Interviewer: The target is a STAS/SEC14 domain-containing protein from Colwelliaceae.

Its sequence is: MQKHGHYHIEVIGNILISRFYGAWNYEQTKAYQEQVKLEAADIISSPWARIVDLSQWEGGGEETIAPLLMLQKWSEQHNCQFVIFVNPPLVPAFMLEKYGDPYGDYKVVDSIAEAISWAKSCLAK

The starting minibinder is: MKLDLTEEDLFFLLLMYFRLYERNPKKGEKFFEDIYEFLSDKQRKEFKKLIKRNAKEFKRVMKELQ

A model of the two together, with the target as the first chain:
Amino acid sequence: MQKHGHYHIEVIGNILISRFYGAWNYEQTKAYQEQVKLEAADIISSPWARIVDLSQWEGGGEETIAPLLMLQKWSEQHNCQFVIFVNPPLVPAFMLEKYGDPYGDYKVVDSIAEAISWAKSCLAK
Amino acid sequence: MKLDLTEEDLFFLLLMYFRLYERNPKKGEKFFEDIYEFLSDKQRKEFKKLIKRNAKEFKRVMKELQ
């Protein structure tokens, strides 16, 4: 089945940065999941962080929920300390801003630059 | 306050709900309570329906990660 949407992955130090574009289906989400594991291979032995830029993401179908949860759990099992979301959808952004810590290890910011700065500060601790 | 709920909003809220629920069911319940005041009665019903529809697949995923 054809993949819909796309992503770009960049690793800077112990930070894996993902930019999401367009509307995703199951095949794209699985491809992303596998690529994250490949791109993170050299940094998972130490504390690392994920940044997910949702600025140009148009969502996914319900079929993408399970693989995204699997990737989240895999990341935690392999030393990922937190996930930072750049420009998530409006309602989730509001909820994370208002209730952040009670929801776990999520962080919301308005730019990749801010996300990188915050991640470096937290990982240096 | 009441917000228009897009498909992207619904999708991401479901991800947040299931992730928190996996850590602790009470955290998932708290998350739903916290969004209550921002959802209309129709949106609350829709969110509950989406949770129910996706719960089986969520449980399957968590077993695979054990």

Designer: All the structures and outcomes here are computed predictions about the interface, not measurements.

Interviewer: The first step makes F11S and F31M in the binder. F11 lies against the target's W57, G60, G61 and I65, while F31 only grazes its M95. What happens?

Designer: Predicted binding is about the same, so the starting design remains the current lead. S11 hydrogen-bonds to the backbone of target E62, and M31 reaches target Y99. These gains may offset the loss of the ring at 11.

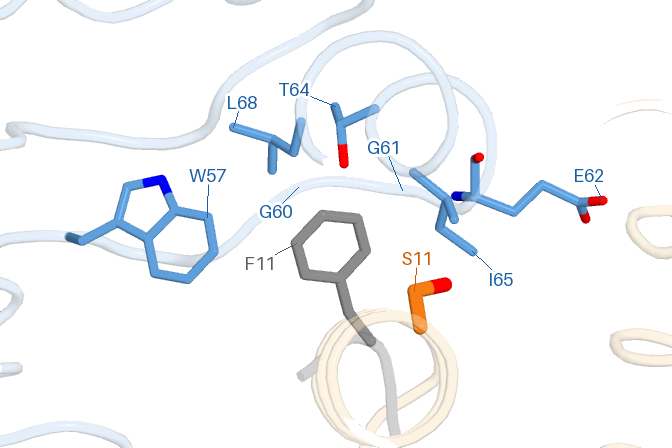
F11S by target W57, G60, E62 and I65, with the old side chain gray, the new one orange and target residues blue. Only one of the repeated predictions is pictured each time, with dashes for its possible hydrogen bonds; the description keeps to bonds found in a majority of the models.

Interviewer: Next come R19M and L65A. R19 touches the target's Q72 and Y106 and forms a salt bridge with E76. L65 meets its M70, K73 and Q77.

Designer: The model sees no real change, and neither is kept. M19 trades the salt bridge for nonpolar contact with target L69, F85 and Y106, perhaps compensating for A65, which retains only target K73.

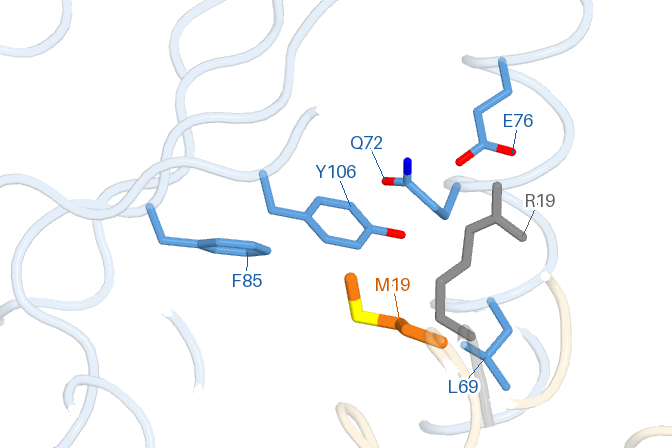
R19M among target L69, E76, F85 and Y106.

Interviewer: What about E8N and D9E? E8 rests on the target's E58, G59 and P89. D9 touches its V91 and P92 and hydrogen-bonds to the backbone of L90 and V91.

Designer: The pair is computed to be neutral and is left behind. N8 makes only faint contact, and E9 loses the hydrogen bonds but stays against both residues D9 touched. Those bonds seem dispensable.

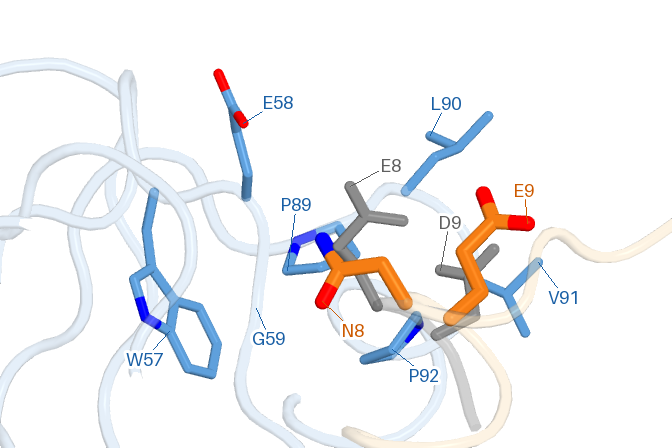
E8N and D9E near target E58, G59, P89 and V91.

Interviewer: And F11N with L65F? F11 covers the target's W57, G60, G61 and I65, and L65 lies by its M70, K73 and Q77.

Designer: Predicted binding is stronger, making this the current lead. N11 hydrogen-bonds to the backbone of target G60, while F65 adds target W74 to leucine's contacts. An amide suits exposed backbone, and a ring can cover more helix surface, but either substitution could be responsible.

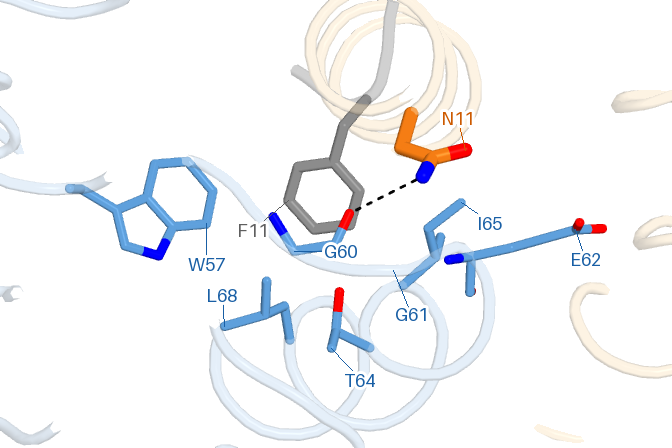
F11N beside target G60, G61, E62 and I65.

Interviewer: Now E8N returns with L20F. E8 sits against the target's G59 and G60, and L20 has no lasting contact.

Designer: This is predicted to bind about as tightly, so the current lead stands. N8 hydrogen-bonds to the backbone of target E58, and F20 reaches target Y99, G100 and Y106. The added contacts don't explain the lack of gain.

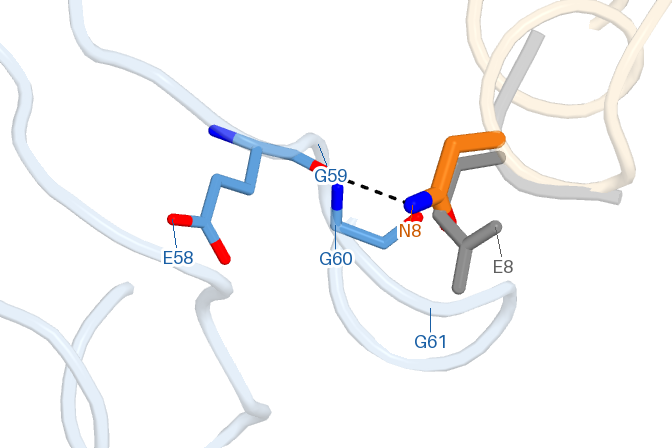
E8N along target E58, G59 and G60.

Interviewer: How do F12Y and F18M fare? F12 nestles among the target's L54, W57, P89 and P92, and F18 leans on its L69.

Designer: They are computed to be unfavorable and are dropped. M18 keeps its contact, but Y12 touches only target W57 and P88. A hydroxyl may fit poorly in this nonpolar pocket, though M18 could contribute.

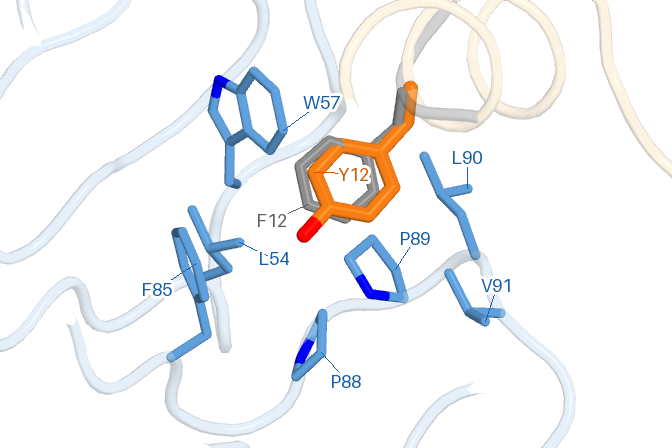
F12Y among target L54, W57, P88 and P89.

Interviewer: Then N11K and F18Y. N11 hydrogen-bonds to the target's G60 backbone and touches E62, while F18 meets its L69.

Designer: The design is much less likely to bind, by the model, and is rejected. K11 keeps the hydrogen bond but loses target E62, and Y18 adds target I65. Lysine may be too long here, although this pair alone can't assign blame.

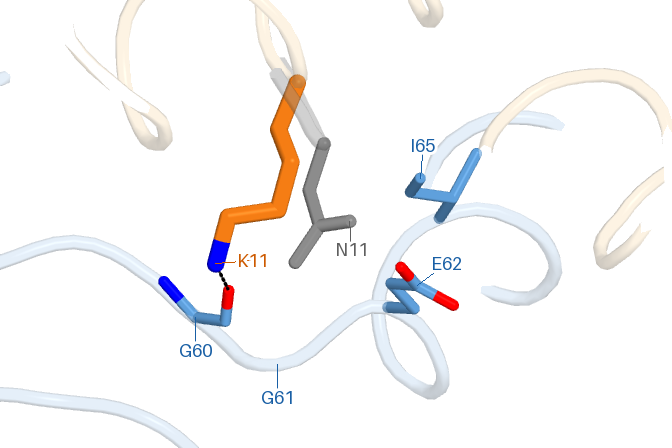
N11K near target G60, E62 and I65.

Interviewer: What of R23N and F58Y? R23 forms salt bridges with the target's E76 and D105, and F58 rests against its L69.

Designer: Predicted binding is weaker, so both go. N23 has no persistent contact, and Y58 hardly reaches target L69. A short, neutral side chain probably can't replace arginine between two acids, but the lost nonpolar contact may matter too.

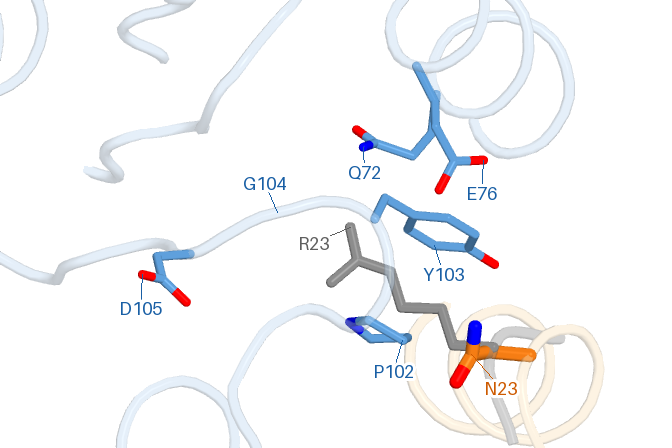
R23N near target E76 and D105.

Interviewer: The next step pairs L5A with F18Y. L5 touches the target's V91, and F18 its L69.

Designer: This one is predicted to bind more tightly and becomes the current lead. A5 only brushes target V91, while Y18 spans target I65 and L69. That wider coverage may help, though L5A could as well. With tyrosine tolerated here, N11K looks the likelier cause of the earlier drop.

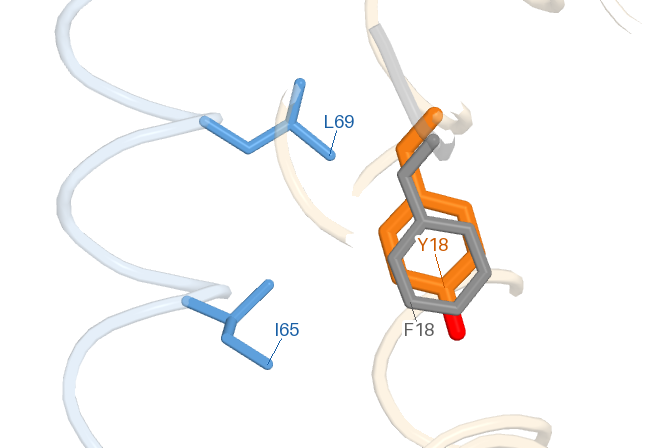
F18Y beside target I65 and L69.

Interviewer: And R19W with F65E? R19 touches the target's Q72 and Y106, hydrogen-bonding to Q72 and the D105 backbone. F65 lies over its M70 and K73.

Designer: Predicted binding holds level, and neither is adopted. W19 spreads over target Q72, E76, D105 and Y106, with a hydrogen bond to E76. E65 keeps only target K73. A gain at one position may mask a loss at the other.

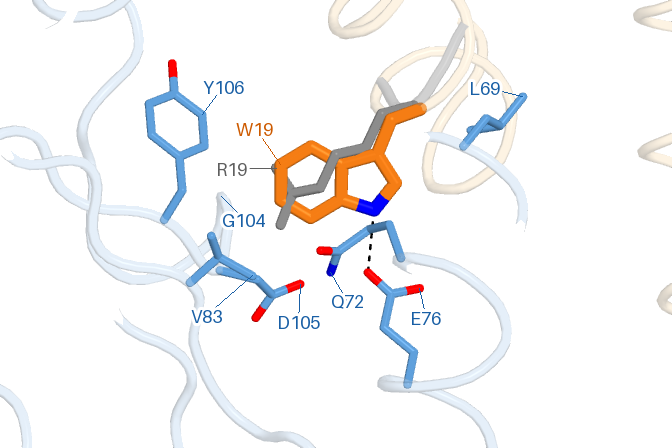
R19W among target Q72, E76, D105 and Y106.

Interviewer: Now L3V and E22Q. L3 touches the target's L90. E22 makes a salt bridge with its K73, but also sits near the like-charged E76.

Designer: The pair is computed to be strongly unfavorable and is discarded. Neither new residue holds a contact, and binder Y18, F58 and F65 each lose one. The salt bridge may be worth more than the nearby repulsion costs, though L3V clouds that reading.

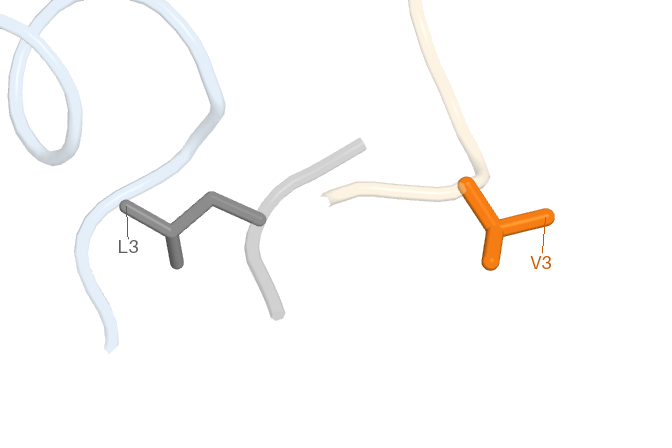
L3V with the old binder laid onto the new pose, and no target residue near enough to draw.

Interviewer: What about F12Y with L20R? F12 is surrounded by the target's L54, W57, F85, P89, P92 and L96, and L20 touches its Y106.

Designer: Binding is far less likely, by the model, so the current lead stays. The binder can't be placed reliably, leaving no contacts to interpret. Both designs with Y12 fare worse, which suggests the pocket prefers phenylalanine.

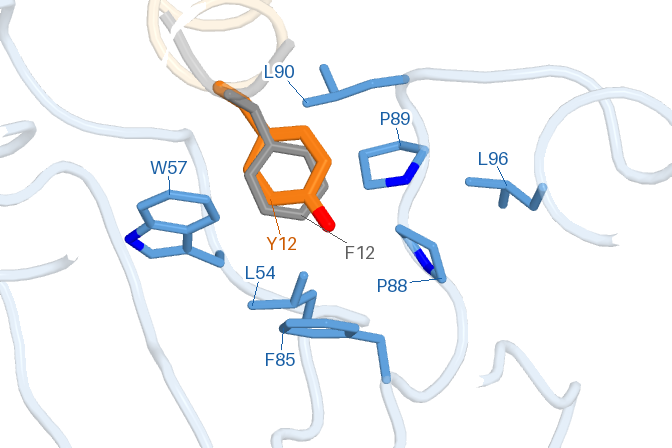
F12Y near target L54, W57, F85 and L96.

Interviewer: Next, L50Y and N54L. L50 lies against the target's E62, and N54 hydrogen-bonds to that same glutamate.

Designer: Predicted binding is much weaker, and both are set aside. The model settles on no trustworthy arrangement, so the reason is uncertain. Leucine can't supply asparagine's hydrogen bond, and tyrosine may crowd the site.

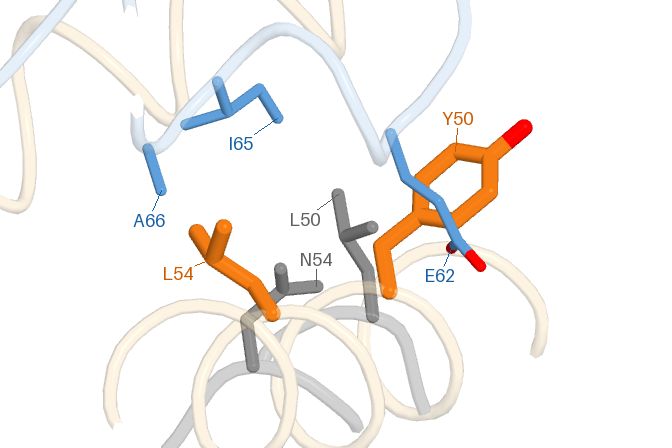
L50Y and N54L near target E62, I65 and A66.

Interviewer: How about L14V and L20F? L14 touches the target's I65, and L20 its Y106.

Designer: Together they are computed to be favorable, and this becomes the current lead. V14 keeps target I65, F20 contacts both target Y99 and Y106, and binder K30 also reaches target Y99. A ring plausibly suits those tyrosines. However, L20F gave no gain alongside E8N, so it can't take sole credit.

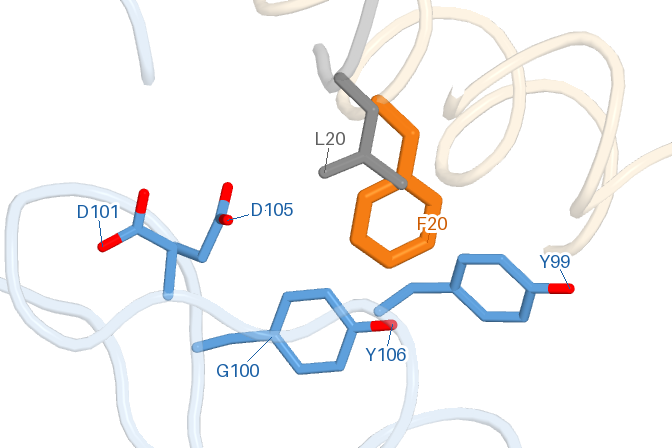
L20F beside target Y99 and Y106.

Interviewer: Then R53I and E57N. R53 forms a salt bridge with the target's E62, and E57 rests on its A66.

Designer: The result is predicted to bind far more weakly and isn't kept. N57 still meets target A66, but I53 scarcely reaches target E62. Losing the charge pair is the likelier cause, though it isn't tested alone.

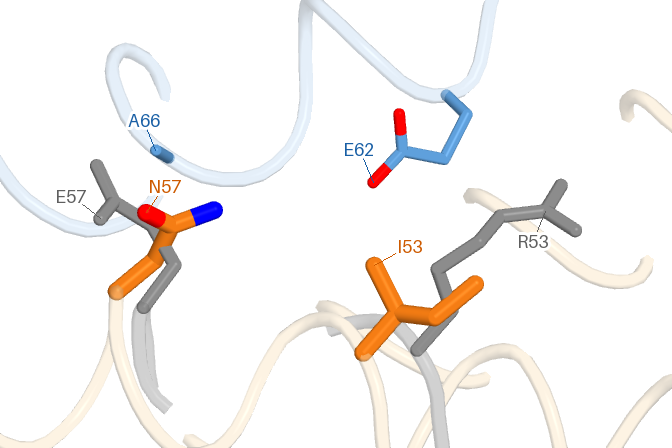
R53I and E57N by target E62 and A66.

Interviewer: What do R19M and K30E do? R19 touches the target's Q72 and pairs with E76 and D105. K30 contacts its Y99, close to the like-charged K98.

Designer: Predicted binding is essentially unchanged, as is the current lead. M19 lies against target Q72 and Y106, while E30 makes no lasting contact. Position 19 seems able to exchange polar bonds for nonpolar contact.

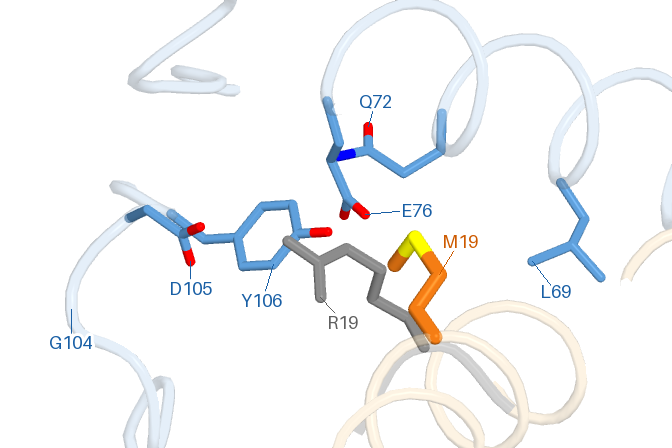
R19M among target Q72, E76, D105 and Y106.

Interviewer: And L10E with N54H? L10 has no stable contact with the target, while N54 touches and hydrogen-bonds to its E62.

Designer: By the model, this is much less likely to bind, and it is dropped. H54 keeps the bond and adds target I65, and E10 holds no contact, so the contacts don't explain the fall. A charge at 10 might disturb the binder's own fold.

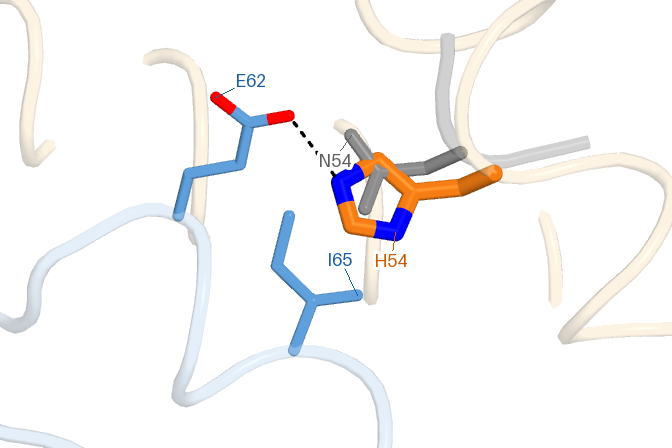
N54H beside target E62 and I65.

Interviewer: Now K27M and N54R. K27 just skims the target's Y99 and D101, and N54 has its hydrogen bond to target E62.

Designer: Predicted binding weakens, so neither carries forward. Yet M27 reaches target P102 and Y103, and R54 forms a salt bridge with target E62. Those contacts don't account for the result. Every replacement of N54 appears in a poorer design, hinting that a compact polar residue fits best.

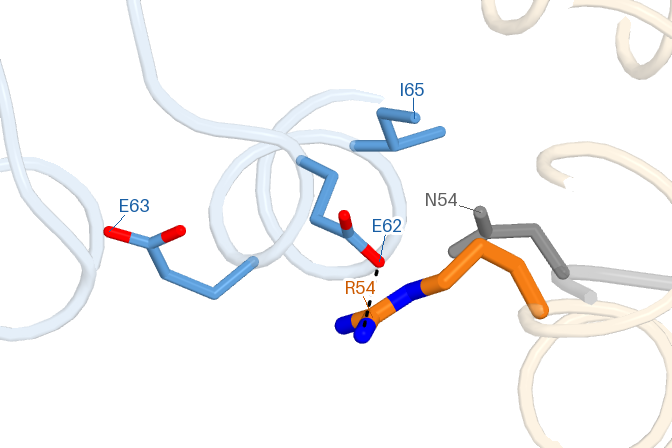
N54R near target E62, E63 and I65.

Interviewer: What about N11F and V61A? N11 hydrogen-bonds to the target's G60 backbone and touches E62 and I65. V61 sits against its L69 and M70.

Designer: They are computed to be highly unfavorable and are rejected. No dependable complex emerges. The starting design accommodates F11, so the ring alone may not explain this, and shrinking V61 could also remove support against the target's helix.

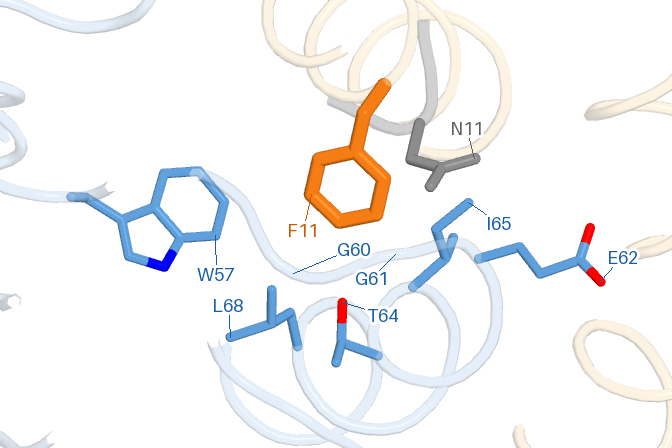
N11F near target W57, G60, E62 and I65.

Interviewer: Which design comes out best overall?

Designer: The one carrying L5A, F11N, L14V, F18Y, L20F and L65F, which is predicted to bind far more tightly than the start, with a confidently modelled interface.

Its sequence is: MKLDATEEDLNFLVLMYYRFYERNPKKGEKFFEDIYEFLSDKQRKEFKKLIKRNAKEFKRVMKEFQ

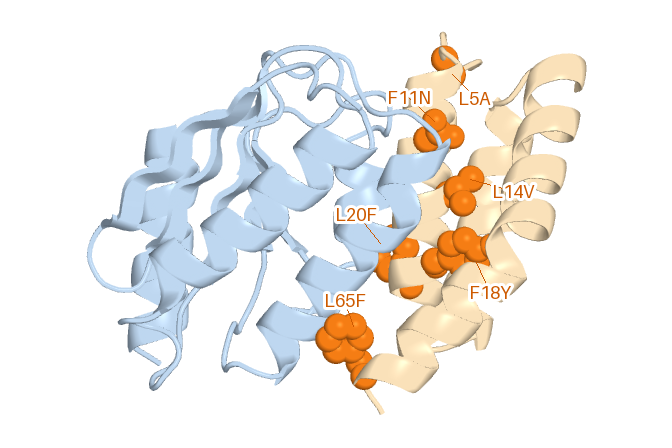
The final complex, with the target pale blue, the binder pale orange and side chains that differ from the start as orange spheres.

Interviewer: So what does this target want from a binder?

Designer: The predictions favor a nonpolar core. Binder F12 sits among target L54, W57 and P89, while binder V14, L15, F58, V61 and F65 cover the target helix bearing I65, L69 and M70. Binder F20 meets target Y99 and Y106.

Around that core, they favor a small polar residue at binder position 11 for the target's G60 backbone, and binder R53 and N54 for target E62. They also favor binder E22 for target K73, and binder R23 for target E76 and D105. Binder position 19 is more forgiving, accepting arginine, methionine or tryptophan.

Since every substitution comes paired, single-position lessons remain inferences. Still, the predictions argue against tyrosine at 12, lysine at 11, replacing N54 and removing the salt bridges at 22, 23 or 53.